Design review of a minibinder against a LAGLIDADG homing endonuclease domain protein

The target is a homing endonuclease LAGLIDADG domain-containing protein from Candidatus Omnitrophota.

Target sequence: MFDDGQGDLFLSKEKQLLKWCRQKGVFSKAEVISFGTKNYYLRADRTVRDFVRQGIARKIGKDECMRRNLKGKMAWYEFVKIL

Starting binder: MSEKEKKLKRILKILKEIIKNLKEIANELDVDDDIKEIIKAAEETADAAEKRPKPPTPKEIIVLAMFIIKIIELLLEDDDDDD

Predicted structure:
Amino acid sequence: MFDDGQGDLFLSKEKQLLKWCRQKGVFSKAEVISFGTKNYYLRADRTVRDFVRQGIARKIGKDECMRRNLKGKMAWYEFVKIL
Amino acid sequence: MSEKEKKLKRILKILKEIIKNLKEIANELDVDDDIKEIIKAAEETADAAEKRPKPPTPKEIIVLAMFIIKIIELLLEDDDDDD
């Protein structure tokens, strides 16, 4: 039995991701994947989509991405909750 | 150096070669810069582990394997704009 499904580690990984998102403020899906992978969390990109559904983050639209010079095809996100 | 450490060093070389080949494939396919960024992160992680005088740790090997899995997933996906 290996390292998947441990509740303590899962909760810690999600909390770490939330803290990282807050500190970054604006971040791409690619950055989420890299951070998650380095921290043993392959589901980080899916979890950020959950953050968007919960109102914790928002997906930056393509027009806004162009205005803000946020490059690449992968999604960009902005942290909404400050606390 | 222990037998486990010699095995980890051998595995690191294999994983680094895999990442190099994935980079070559990504360049030939002219894939999204976001995917290339993730491959670069994997490559930098492998290079850092190889350059240290210590053998790589099991955790470093697992992180590199997870990068490889994620890169392959991204190379095989069509455009993921659905969220």

All structures and binding effects described here are predicted by computer, and none is measured in a laboratory.

1. The first step changes Asp34 to Phe and Ile35 to Leu in binder helix 2. Asp34 rests against target Gly72 and Met74 and hydrogen-bonds to the backbone of Lys73 and Met74, while Ile35 only grazes Met74. The resulting binder is predicted to be about as tight as the starting design, which remains the incumbent. The variant has no reliable pose, so contacts cannot explain the tie.

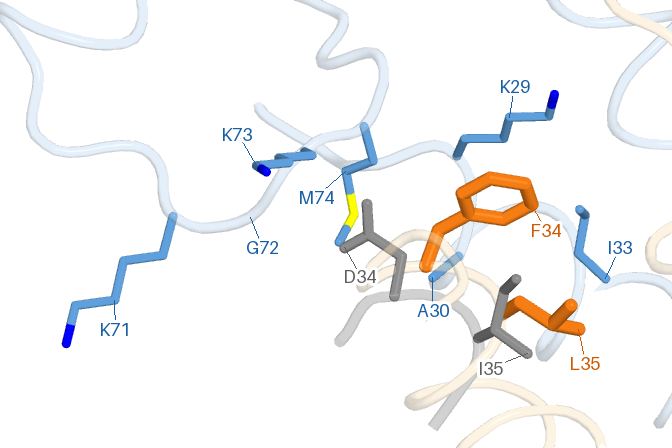
Asp34 to Phe and Ile35 to Leu near target Gly72, Lys73 and Met74, with old side chains gray, new ones orange and target residues blue. Only one of the repeated predictions is pictured each time, with dashes for its possible hydrogen bonds; a bond that most other predictions lack is treated as absent in the text.

2. Ile38 to Tyr replaces a helix 2 residue lying against target Ala30 and Ile33. The predicted binding verdict is steady. The model cannot place this variant with confidence either, and Ile38 stays.

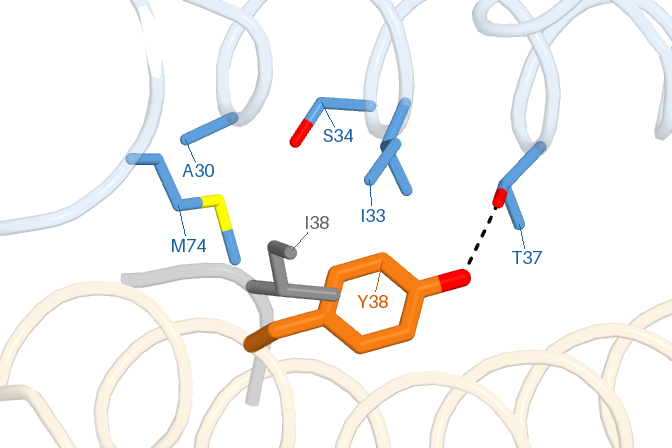
Ile38 to Tyr, with target Ala30 and Ile33.

3. This step combines Glu37 to Leu and Ala49 to Leu in helix 2 with Leu74 to Tyr in helix 3. Glu37 brushes target Ala30, Ala49 has no stable partner, and Leu74 meets target Ile33 and Met74. Binding rises, per the model, and the variant becomes the incumbent. Leu37 covers target Ala30 and Glu31, Leu49 reaches Tyr40, and Tyr74 keeps its predecessor's partners. The pose also shifts: binder Ala41 settles on target Ser34 and Thr37, binder Glu44 forms a salt bridge with Lys38, and binder Lys59, Ile62 and Met66 leave Tyr40. Added nonpolar surface probably helps seat helix 2, though no single mutation can take the credit.

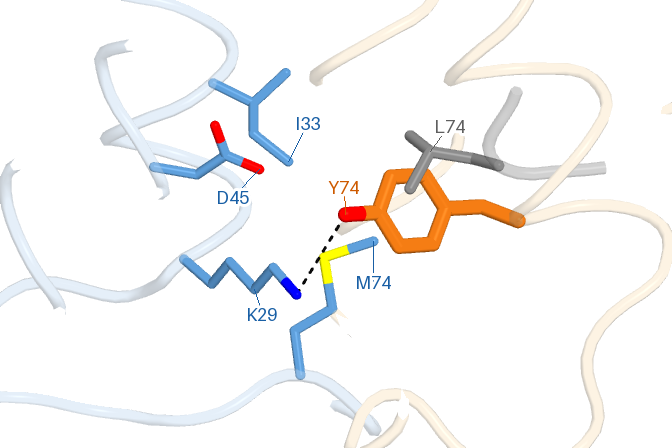
Leu74 to Tyr, with target Ile33 and Met74.

4. Next come Leu49 to Met, Lys70 to Arg in helix 3, and Asp78 to Glu in the tail. Leu49 touches target Tyr40, Lys70 pairs with Asp45, and Asp78 skims Lys73. The binder ends up with about the same predicted binding, and the incumbent stands. Met49 stays on Tyr40 and Glu78 has no lasting contact. Arg70 keeps the salt bridge and adds a hydrogen bond to the backbone of target Leu42, without a net gain in this combination.

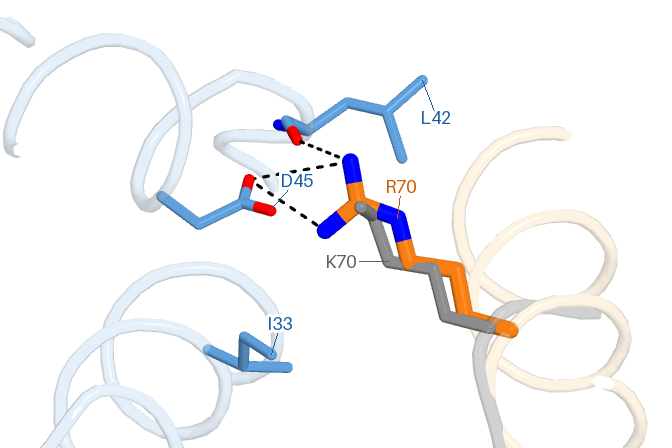
Lys70 to Arg, with target Leu42 and Asp45.

5. Lys70 to Arg returns, now with Asp81 to Met and Asp82 to Asn. Lys70 pairs with target Asp45, while neither tail aspartate has a steady contact. Predicted binding improves, and all three mutations carry forward. Arg70 behaves as in step 4, Met81 makes a backbone hydrogen bond to target Lys29, and Asn82 lies against Ala75 and bonds to its backbone. The contrast with step 4 suggests that the tail matters, perhaps because shedding charge lets it settle onto the target.

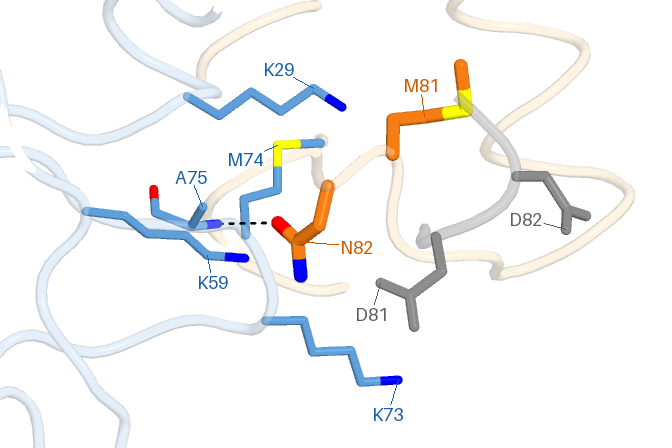
Asp81 to Met and Asp82 to Asn near target Lys29 and Ala75, with the old binder laid onto the new pose.

6. Asp32 to Ser alters a loop residue touching target Lys73. Phe67 to Met alters a helix 3 residue spanning target Ile33, Gly36, Thr37, Tyr41 and Leu42. The pair is predicted to stabilize the complex and joins the incumbent. Ser32 only just reaches Lys73, and Met67 confines itself to Thr37 and Leu42, while binder Asp79 gains packing and a salt bridge with Lys73. Flexible methionine may fit better than a rigid ring, or the new charge pair may be responsible.

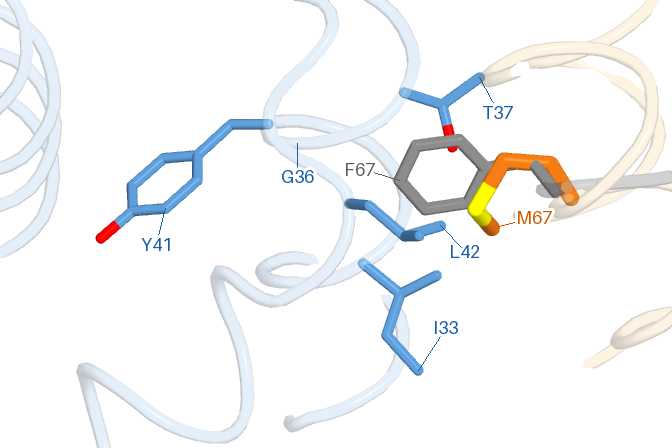
Phe67 to Met, with target Ile33, Thr37 and Leu42.

7. The mutations are Ala41 to Val, Arg70 to Gln and Asp79 to Phe. Ala41 sits against target Ser34, Thr37 and Lys38, Arg70 holds Asp45 and the Leu42 backbone, and Asp79 pairs with Lys73. The resulting binder is predicted to be far looser than the incumbent and is dropped. No dependable pose emerges. Neither Gln nor Phe can form a salt bridge, and branched valine may crowd a spot suited to alanine.

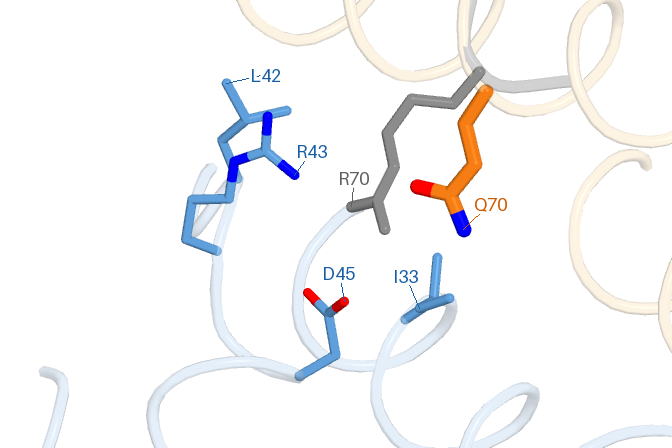
Arg70 to Gln near target Leu42 and Asp45, with the variant laid onto the earlier design's pose.

8. Arg70 to Lys and Tyr74 to Met both alter helix 3, where Arg70 engages target Leu42 and Asp45, and Tyr74 covers target Ile33 and Met74. The computed verdict is much worse binding, so the incumbent stays. Lys70 keeps the salt bridge and touches Ile33 but lacks the backbone hydrogen bond. The new methionine reaches only Ile33, and binder Asp79 stops packing against Lys73. Retaining the charge alone appears insufficient when these other contacts go.

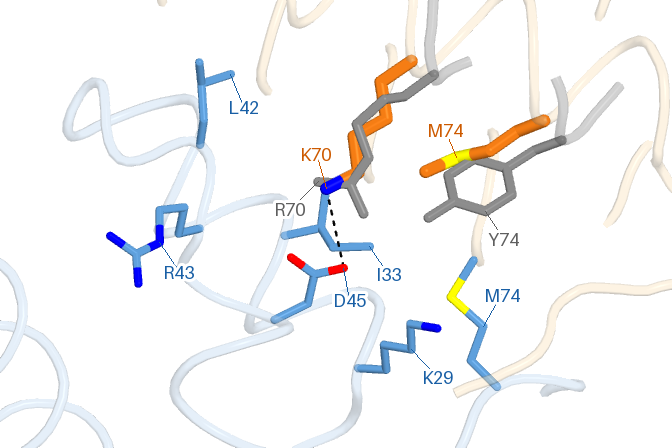
Arg70 to Lys and Tyr74 to Met, with target Ile33, Leu42, Asp45 and Met74.

9. This step makes Thr45 to Asn, Met67 to Phe and Arg70 to Val. Binder Thr45 leans on target Tyr40, Met67 on Thr37 and Leu42, and Arg70 bonds to Asp45 and Leu42. Binding drops sharply, per the model, and nothing is kept. The pose is uncertain. Earlier incumbents accommodate Phe67, so likelier causes are Val70, which has neither arginine's charge nor its reach, and the more polar Asn45.

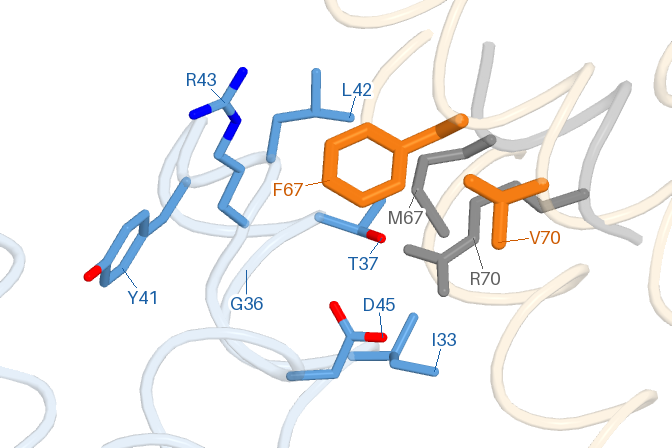
Met67 to Phe and Arg70 to Val, with target Thr37, Leu42 and Asp45.

10. Leu37 to Asn comes with Glu44 to Met and Glu60 to Leu. Leu37 covers target Ala30 and Glu31, Glu44 pairs with Lys38, and Glu60 rests on Tyr40. The binder ends up binding much worse in the prediction and is set aside. It has no trustworthy pose, but giving up both a nonpolar contact and a salt bridge could plausibly unseat helix 2.

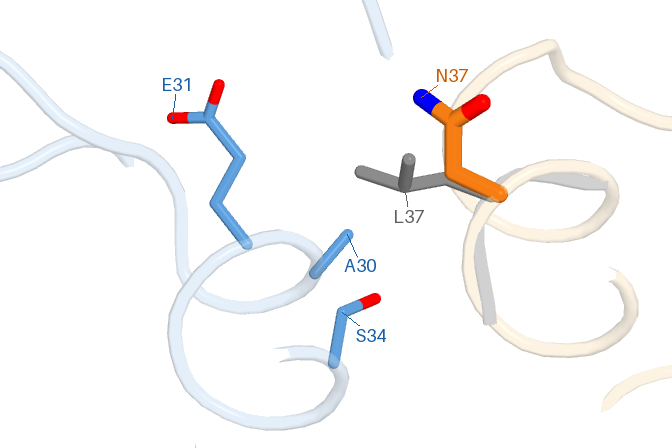
Leu37 to Asn near target Ala30, Glu31 and Ser34, with the variant laid onto the earlier design's pose.

11. Leu37 to Arg and Asp79 to Gln replace residues touching target Ala30 and Glu31, and target Lys73, respectively. Predicted binding worsens greatly, leaving the incumbent in place. Arg37 keeps leucine's partners and adds Ser34, but forms no salt bridge with Glu31. Gln79 lets go of the target, and binder Asp34 loses Gly72. An unpaired charge at the interface may be costly, as may the lost Lys73 pairing.

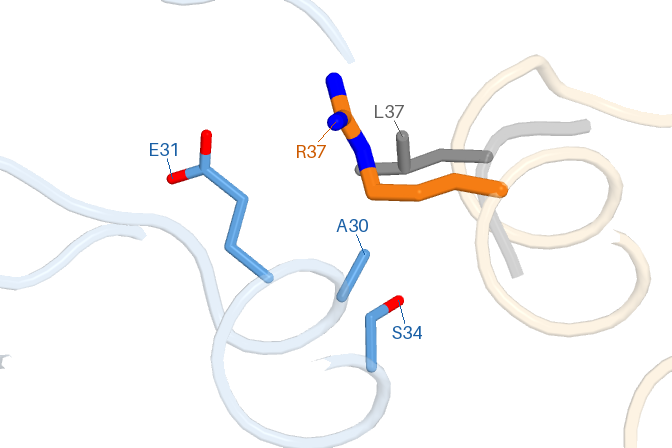
Leu37 to Arg, with target Ala30, Glu31 and Ser34.

12. Val63 to His changes a helix 3 residue touching target Tyr40. The mutation is predicted to stabilize the complex and is adopted. His63 keeps Tyr40, extends to Thr37 and hydrogen-bonds to the Thr37 backbone. Its ring offers both a flat packing face and polar nitrogens, which likely explains the gain. Binder Asp79 loses its hold on Lys73, so that salt bridge appears dispensable here.

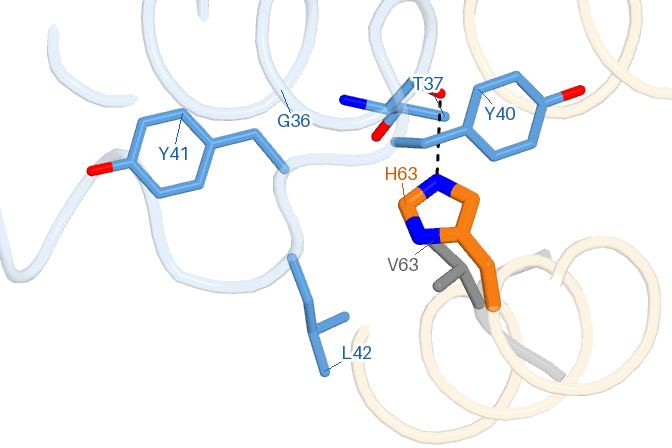
Val63 to His, with target Thr37 and Tyr40.

13. Ala42 to Gln lengthens a helix 2 side chain that only grazes target Thr37. The resulting binder is predicted to be looser than the incumbent, and Ala42 stays. Gln42 presses against Thr37, but binder Met67 loses that same residue and binder Leu37 loses a backbone hydrogen bond to Ser34. The added bulk seems to displace more useful contacts.

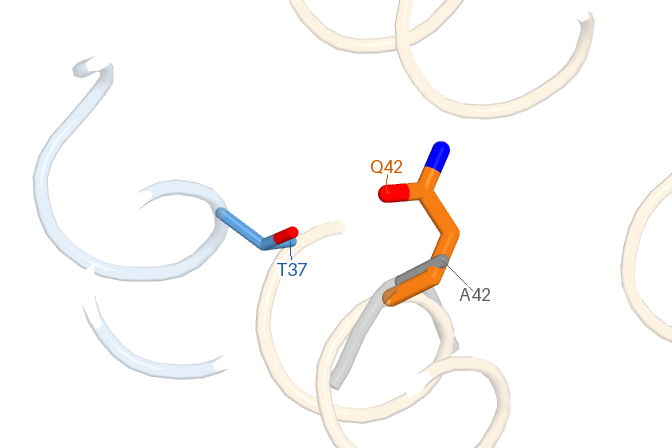
Ala42 to Gln, with target Thr37.

14. Asp79 to Glu changes a tail residue that now has no stable partner. The predicted verdict is improved binding, and the variant takes over as incumbent. Glu79 has no stable partner either, although binder Met81 now lies against target Lys73. The tail may rearrange, but direct contacts do not explain the gain.

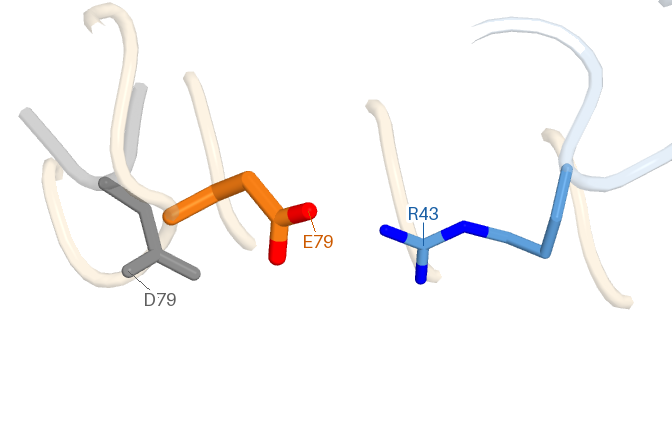
Asp79 to Glu, with target Arg43.

15. This step makes Thr45 to Asp, Tyr74 to Gln and Glu79 to Gly. Binder Thr45 touches target Tyr40, Tyr74 covers target Ile33 and Met74, and Glu79 has no persistent contact. Binding falls steeply, per the model, and the variant is discarded. With no reliable pose the cause is uncertain, though charged or polar groups probably suit these largely nonpolar surfaces poorly.

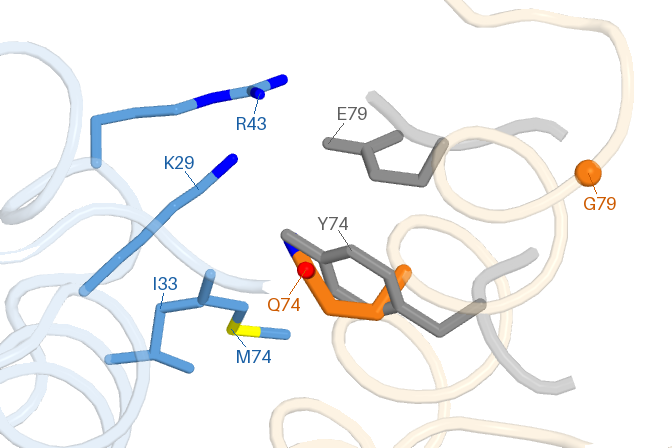
Tyr74 to Gln and Glu79 to Gly, with target Ile33, Arg43 and Met74.

16. Tyr74 to Leu is paired with Asp80 to Asn. Tyr74 spans target Ile33 and Met74, while Asp80 has no steady contact. The binder ends up with weaker predicted binding, and the incumbent holds. Leu74 reaches only target Met74, and Asn80 finds no partner. Binder Arg70 picks up Ile33, while binder Asp34 loses Gly72. Together with step 8, this suggests that tyrosine spans the patch best in this pose, though it is never changed alone.

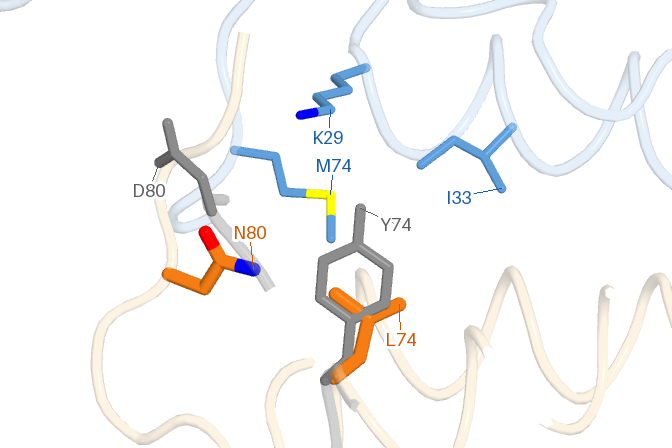
Tyr74 to Leu and Asp80 to Asn, with target Ile33 and Met74.

The best design is that of step 14, which also carries the mutations of steps 3, 5, 6 and 12. It is predicted to bind far better than the start, with a confidently modelled interface.

Final binder: MSEKEKKLKRILKILKEIIKNLKEIANELDVSDDIKLIIKAAEETADALEKRPKPPTPKEIIHLAMMIIRIIEYLLEDEDMND

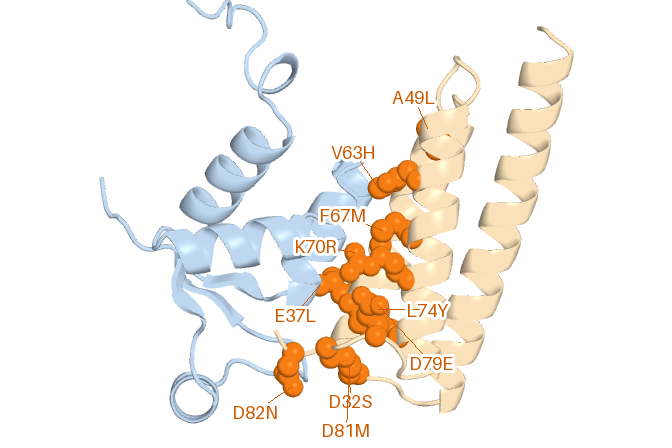
The final complex, with the target pale blue, the binder pale orange and side chains that differ from the start as orange spheres.

On helix 2, the predictions favor nonpolar Leu37 and Ile38 over target Ala30 and its neighbors, with small alanines at binder positions 41 and 42 beside target Thr37. Binder Asp34 bonds to the backbone of target Lys73 and Met74, Glu44 pairs with target Lys38, and Thr45 rests on target Tyr40.

On helix 3, they favor His63 for packing and hydrogen bonding at target Thr37, flexible Met67 on Thr37 and Leu42, Arg70 for Asp45 and the Leu42 backbone, and aromatic Tyr74 across target Ile33 and Met74. In the tail they favor Glu79, with Met81 lying against target Lys73 and Met74. The binder's Leu49 and Asn82 remain but are not among the final contacts.

The predictions argue against extra bulk at binder position 42. Less certainly, since these mutations come in groups, they argue against bulk at 41, polar or charged residues at 37, Asn or Asp at 45, a neutral residue at 70, and smaller side chains at 74.